Nanobody design against a Xanthomonadales dehydratase

The nanobody covers one side of a helix on a dehydratase from Xanthomonadales, along with the N-terminal strand beside it and the loops that follow each. The helix presents two acidic side chains and a histidine among leucines and an alanine, so the surface mixes polar and nonpolar chemistry. All structures and changes in binding described here are predictions, with no measurement behind them.

Target sequence: MEFVVGHDHPSLPGHFPGRPLVPGVLVLDHVLAAIELRHGPLGALRLPQVKFASPLLPGEAARVELEGGAPRWRFRVLRDATLIASGEVVQS

Starting nanobody: QLQLVESGGGLVQAGGSLRLSCTASGSADIYGWFRQGPGKEREFVAVIFAGEGSIYYVDSVKGRFTISRDNAKNTLYLQMNSLKSEDTAVYYCAAKDFGALTWQYWGKGTRVTVSS

Structure prediction before any mutation:
């Protein structure tokens, strides 16, 4: 699943106004959407492990890769070959 | 608290179209449509990220359904084209705030029946 956060995103003006970065929590919102698209609505979720390895800039295409299945998924978010984020999502 | 009210459901023949609406009492960051068919678990249909406009669909509706939002009216839409009997369900509007780990706000649903 690919996504691009545009330069006009409301979360960006309050985050590094001169050089906005995509907030990590918005990246995670896309990870959660990817899981629900593949595995259906999941109720409450937990994020026991999250690592942000590299920044993501507005306008850059990112890709969500998922492994596993209910109740536990591992995820990676990549820009080309660069790891942006990785971690686990667990159903409560 | 954010309130969501769906409308636009009804009876339609297979191959037909319907447009669902969901009016929100305020704004949220991420909006979705869900549905629950007879004897089935609730399933995800589509999501829109209000800020960036990112949109995702479940594969079974791609090319037939379009999610959209009118920011000025706080209204979410689902245009449903080329309807099939398998699309028969109660359709729910849902929303959540940025960073939430669950869908926080739900409508009561609007029924769509697709007849052959």
């Amino acid at each position: 699943m690919e996504f691009v956060v545009g330069h006009d995103h409301p979360s960006l003006p309050g985050h590094f106004p001169g050089r906005p970065l995509v907030p990590g929590v918005l990246v995670l919102d896309h990870v959660l959407a990817a899981i629900e698209l593949r595995h259906g609505p999941l109720g409450a979720l937990r994020l026991p492990q999250v690592k942000f390895a590299s920044p993501l800039l507005p306008g850059e295409a990112a890709r969500v890769e998922l492994e596993g299945g209910a109740p536990r998924w591992r995820f990676r978010v990549l820009r080309d070959a660069t790891l942006i984020a990785s971690g686990e999502v667990v159903q409560s | 608290q954010l309130q969501l009210v769906e409308s636009g459901g009804g009876l339609v023949q297979a191959g037909g179209s319907l447009r669902l609406s969901c009016t929100a009492s305020g704004s949220a960051d991420i909006y979705g449509w869900f549905r629950q068919g007879p004897g089935k678990e609730r399933e995800f249909v589509a999501v829109i990220f209000a800020g960036e406009g990112s949109i995702y669909y479940v594969d079974s509706v791609k090319g037939r359904f379009t999610i959209s939002r009118d920011n000025a009216k706080n209204t979410l839409y689902l245009q449903m084209n080329s309807l099939k009997s398998e699309d028969t369900a109660v359709y729910y509007c849902a929303a959540k705030d940025f960073g939430a780990l669950t869908w926080q706000y739900w409508g009561k649903g609007t029924r769509v029946t697709v007849s052959s």

Residues are numbered sequentially along each chain, without an antibody numbering scheme. In the starting model, the nanobody's F49 lies across target L26, D29, H30 and A33, while its Y56 spans the helix and the strand. Binder E52 and Y56 both hydrogen-bond to target H30. CDR3 runs from F98, against target H9 and L26, through L101, against target L45 and L47, to W103 at target E36. This design is the first reference, and each mutation is made on the reference of the moment and compared with it.

1. W103H, in CDR3, is predicted to strengthen binding. The smaller, more polar histidine keeps the hydrogen bond that tryptophan makes to target E36. Elsewhere, binder K96 gains a salt bridge to target D29, and binder W106 settles against target P41. The nanobody gives up its E52 bond to target H9, its Y56 contact with target L37 and its L101 backbone bond to target L45. The benefit may come from this wider adjustment as much as from the histidine itself. This design becomes the reference.

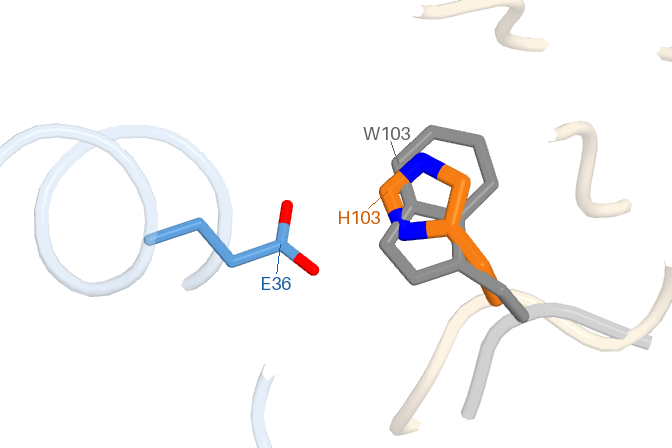
W103H beside target E36, with the old side chain in gray, the new one in orange and the target in blue. Each close-up shows one of several predicted models, with close polar atoms joined by dashes; the discussion ignores those that don't recur across predictions.

2. With H103F, predicted affinity decreases sharply. Phenylalanine still rests against target E36 but has no donor to offer the carboxylate, so the hydrogen bond goes. Binder W106 also leaves target P41, although binder E52 recovers its bond to target H9. Covering an acid without satisfying it is the likely cost, and H103 stays.

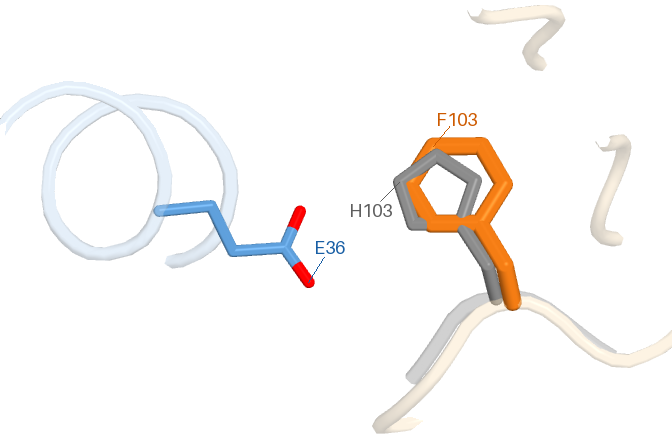
H103F beside target E36.

3. F98H, also in CDR3, outperforms the reference in silico. The phenylalanine lies against target H9 and L26, whereas the histidine hydrogen-bonds to target D29. The salt bridge from binder K96 to that aspartate is lost, and binder E52 regains its bond to target H9. A ring that can donate to the acid seems to suit this spot better than a nonpolar one. The reference now carries both H98 and H103.

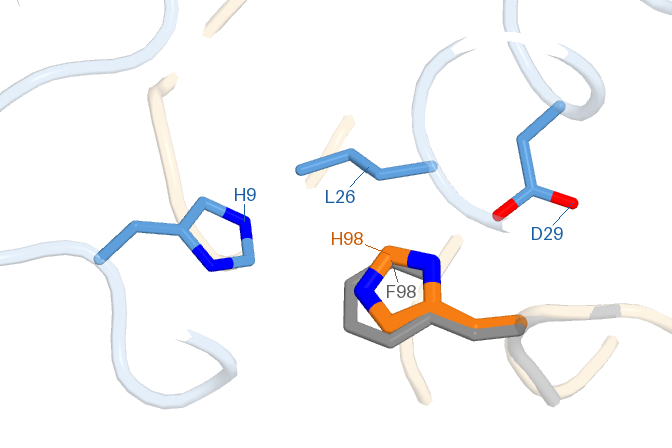
F98H with target H9, L26 and D29.

4. G51I, in CDR2, leaves predicted affinity about the same. Glycine only grazes target H9 and P10, and isoleucine makes real contact with both. Its neighbour E52, however, loses its contact with target V5 and its bond to target H9. The gain and the losses may simply cancel, and the mutation is not carried forward.

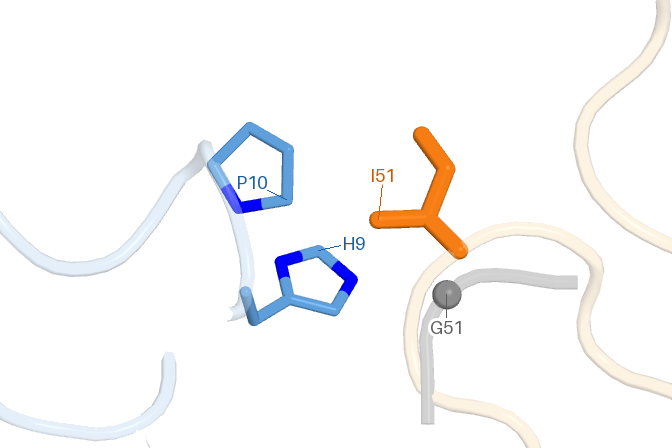
G51I with target H9 and P10.

5. Shortening the next CDR2 residue with E52D is expected to reduce affinity. Glutamate lies against target V5 and H9 and hydrogen-bonds to target H9 and H30. Aspartate preserves the packing but makes neither bond. Since the charge is unchanged, the problem is probably reach, with the carboxylate held one methylene short of the histidines.

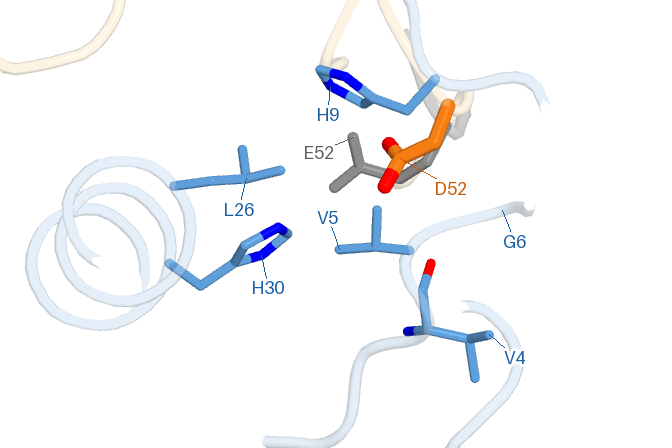
E52D among target residues including V5, H9 and H30.

6. The CDR3 mutation G99W is inferior by the score. Residue 99 hydrogen-bonds to target D29 through its backbone, and that bond survives, while the indole adds no steady contact. The contacts do not explain the loss. One possibility is that the loop prefers a backbone shape that comes most easily to glycine.

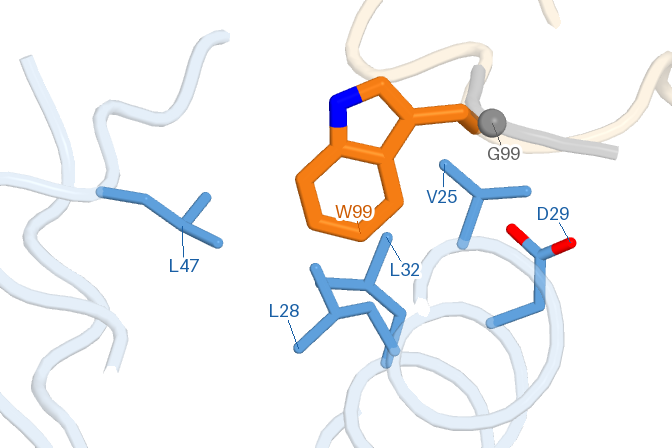
G99W with target V25, L28, D29, L32 and L47.

7. S54D, in CDR2, is predicted to weaken binding greatly. Serine sits at the edge of contact with target F3, V4 and H30. Aspartate forms a hydrogen bond to that histidine, and binder H98 picks up target L26, so the contacts alone would suggest a gain. The penalty may lie in stripping water from a carboxylate, or in placing a second negative charge by the histidine that binder E52 already engages.

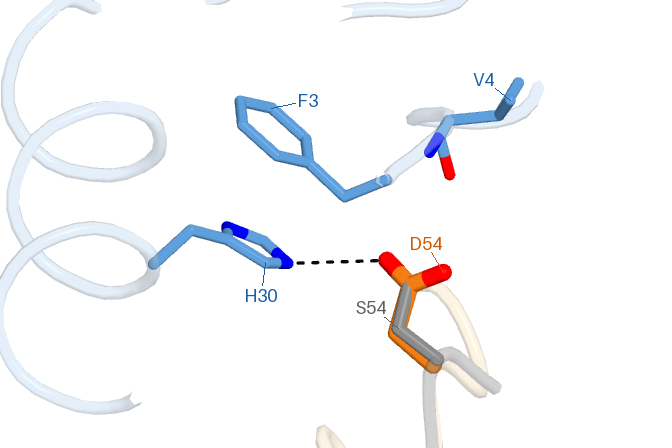
S54D with target F3, V4 and H30.

8. The E52L design underperforms in silico. Leucine keeps the contact with target V5 but loses the packing against target H9 and the bonds to both target histidines. Binder Y56 also slips off target A33, while binder H98 gains target L26. Taken with the aspartate result, this suggests that position 52 needs both length and a polar tip.

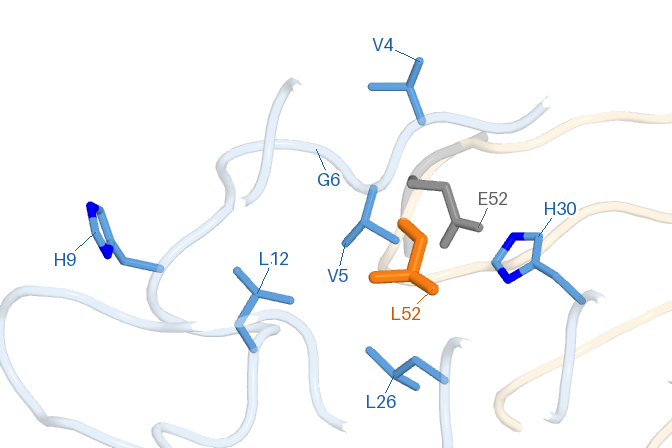
E52L among target residues including V5, H9, L26 and H30.

9. H103W, which restores the starting residue, scores about level with the reference. Tryptophan keeps the hydrogen bond to target E36 and also lays its ring against that side chain. The binder's Y56 contact with target L37 and its L101 backbone bond to target L45 both return. Histidine's earlier advantage is thus not evident once H98 is present, perhaps because the K96 salt bridge that came with it has already gone. H103 is retained, though either donor ring appears to serve.

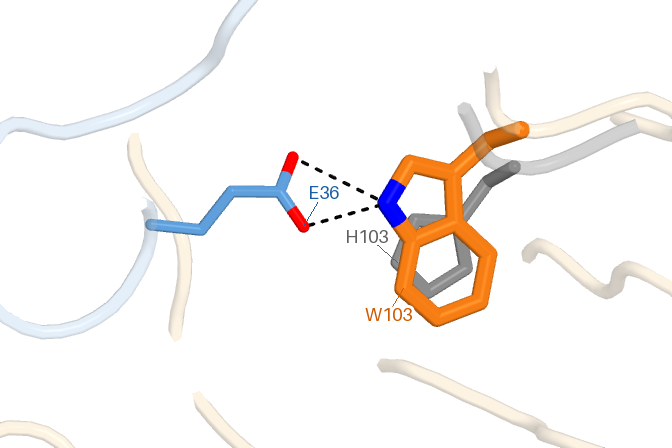
H103W beside target E36.

10. Predicted affinity decreases with V47Y, in the framework just before CDR2. Valine only brushes target A33, whereas tyrosine presses against target A33 and E36 and hydrogen-bonds to the glutamate. These added contacts do not account for the result. A large ring may crowd the helix here, and the acid already has a partner in binder H103.

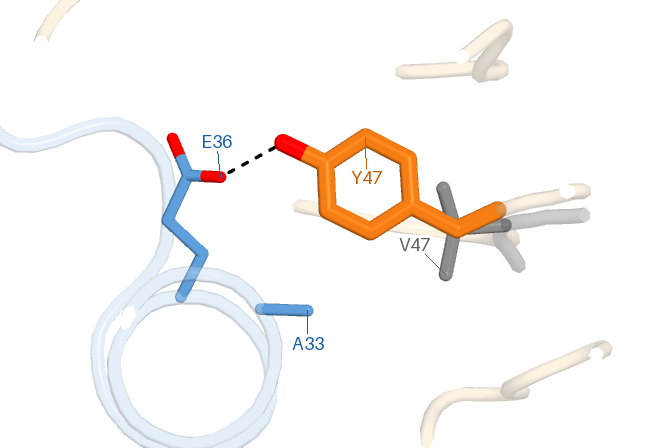
V47Y with target A33 and E36.

11. F49P, in CDR2, is far inferior by the score. The phenylalanine covers target L26, D29, H30 and A33 at the centre of the site. With proline, the nanobody cannot be placed reliably on the target, so there are no new contacts to interpret. Losing the broad ring probably matters, and proline may also distort the backbone leading into the loop.

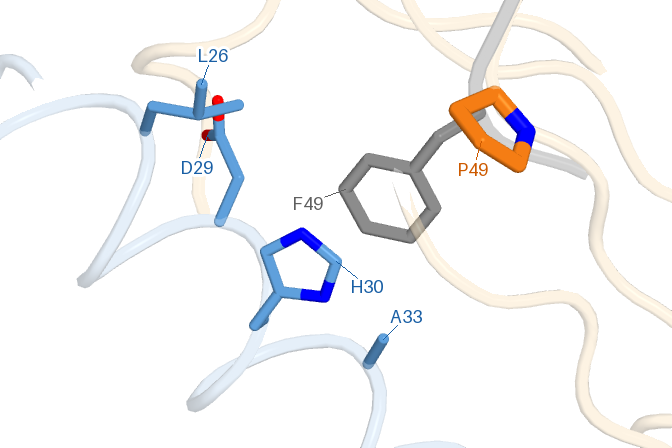
F49P laid onto the earlier design's pose, with target L26, D29, H30 and A33.

12. In CDR3, L101Q is expected to reduce affinity substantially. Leucine nestles against target L45 and L47, in the stretch beyond the helix. Glutamine is of similar size but only skims target L45 and R46. The simplest reading is that the three leucines form a hydrophobic cluster that an amide cannot join.

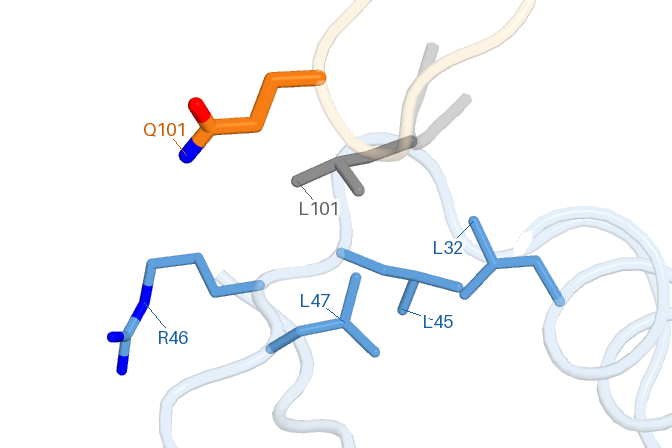
L101Q with target L32, L45, R46 and L47.

13. With S54T, predicted affinity increases. Where serine hardly reaches target F3, V4 and H30, threonine sits against the histidine. Binder E52 loses its contact with target V5 and its bond to target H9 but keeps the bond to target H30. The extra methyl plausibly fills a small gap without the charge that aspartate brings. T54 joins H98 and H103 in the reference.

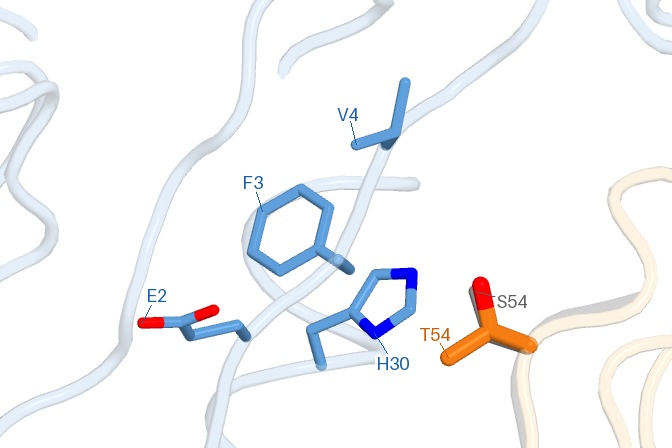
S54T with target E2, F3, V4 and H30.

14. F49I is predicted to weaken binding. Isoleucine holds on to target H30 but no longer reaches target L26, D29 or A33. Binder H98 gains contact with the first two of those, evidently without making up the difference. Hydrophobic character alone seems insufficient at position 49, where the flat ring can span two turns of the helix.

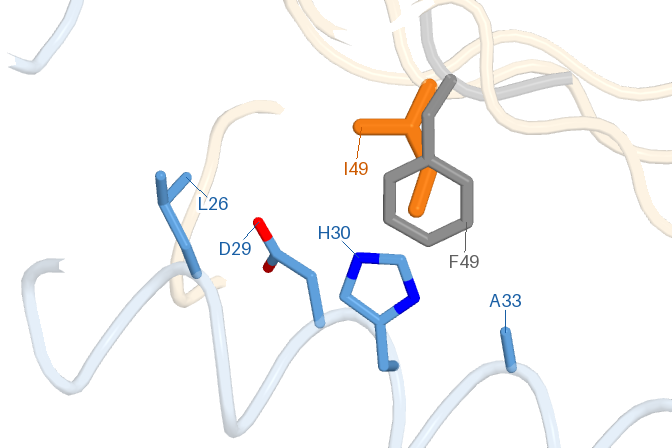
F49I with target L26, D29, H30 and A33.

15. The CDR3 mutation T102Q makes no clear difference to predicted affinity. Threonine rests on target L42, G43 and L45 in the loop after the helix, and glutamine makes only glancing contact with that stretch. Since this packing can loosen without apparent cost, it probably contributes much less than that of its neighbour L101. The reference keeps T102.

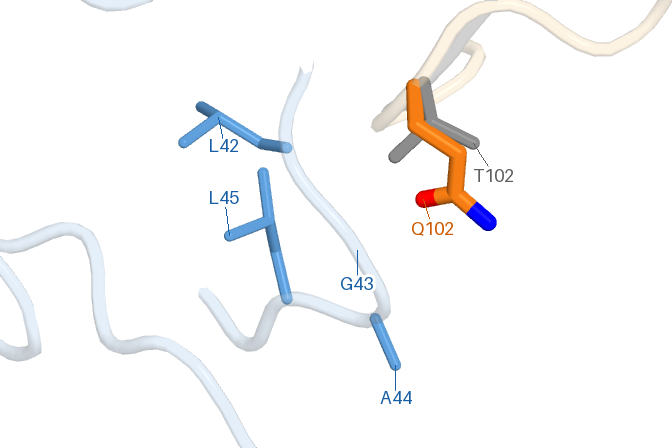
T102Q with target L42, G43, A44 and L45.

16. K96V, near the base of CDR3, underperforms by a wide margin in silico. In the reference, the lysine has only marginal contact with target L32 and no salt bridge to target D29, yet the valine design yields no dependable model of the complex. Direct contacts cannot explain so large an effect. The lysine may support the shape of the loop or supply useful positive charge near an acidic helix.

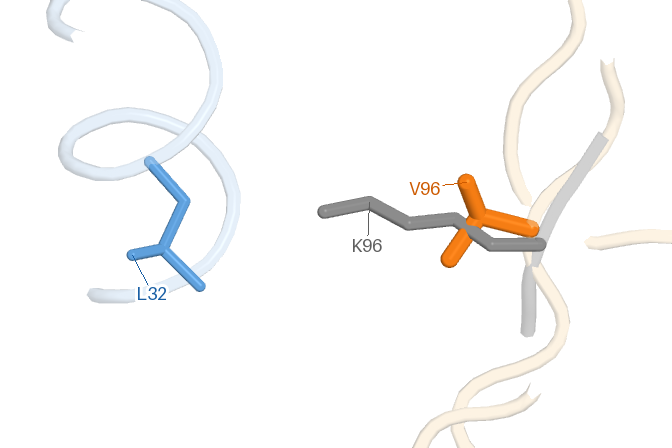
K96V laid onto the earlier design's pose, with target L32.

17. Next along CDR3, D97N performs much like the reference in silico. Neither aspartate nor asparagine makes a lasting contact with the target. The negative charge at this position appears dispensable, but removing it brings no clear benefit, so D97 stays.

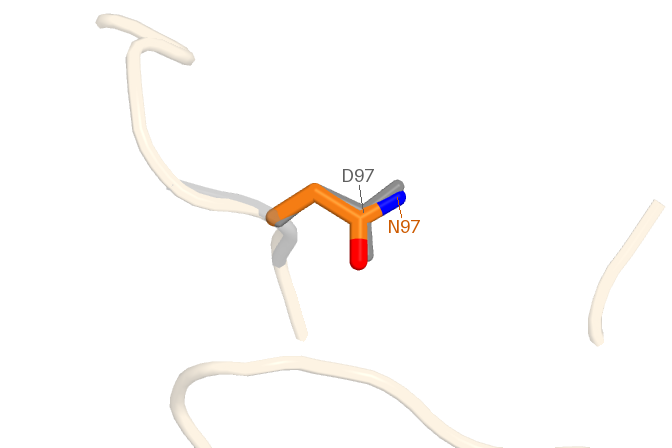
D97N, with no target residue close enough to be drawn.

18. I30N, in CDR1, is expected to reduce affinity. Isoleucine leans on target D29, while asparagine scarcely meets it, and the backbone bond from binder G99 to that aspartate disappears. In exchange, binder K96 regains its salt bridge there, and binder H98 and L101 pick up target V25 and L32, respectively. These gains do not compensate, which suggests that isoleucine helps hold a favourable arrangement around the aspartate. I30 is kept.

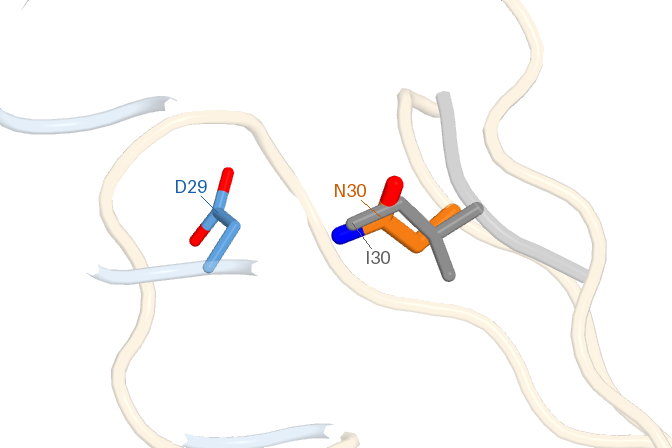
I30N beside target D29.

The best design overall is design 13, which carries S54T, F98H and W103H. It is far superior to the starting nanobody by the score, and its interface is modelled with confidence.

Final nanobody: QLQLVESGGGLVQAGGSLRLSCTASGSADIYGWFRQGPGKEREFVAVIFAGEGTIYYVDSVKGRFTISRDNAKNTLYLQMNSLKSEDTAVYYCAAKDHGALTHQYWGKGTRVTVSS

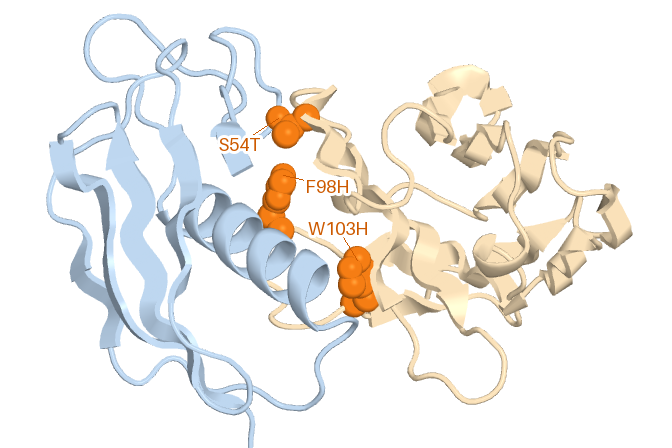
The final complex, with the target in pale blue, the nanobody in pale orange and the side chains that differ from the start as orange spheres.

For this target, the predictions favour a binder that combines two hydrophobic anchors with well-placed partners for the helix's polar side chains. The anchors are a broad aromatic ring at binder position 49, lying across the helix, and a leucine at 101, against target L45 and L47. Framework residues complete the modelled footprint, with binder F44 on target E36 and L37, and binder F34, R42 and W106 around target P41, although no mutation tests them.

Around target D29, the favoured binder residues are a donor histidine at 98, a glycine at 99 that bonds through its backbone, and an isoleucine at 30. Target H30 is best served by the long polar side chain of binder E52 and a small, neutral threonine at 54, alongside the hydrogen bond from binder Y56. Target E36 calls for a ring with a donor at binder position 103, where histidine and tryptophan score alike once H98 is present. The predictions also favour keeping binder K96, despite its slight direct contact, while positions 51, 97 and 102 each tolerate the one substitution tried.

They disfavour replacing the ring at 49, putting a polar amide at 30 or 101, shortening E52 or making it nonpolar, adding an acid at 54, removing the donor at 103, and introducing bulky rings at 47 or 99. An extra hydrogen bond or salt bridge is a poor guide on its own, since several designs gain one and still lose predicted affinity.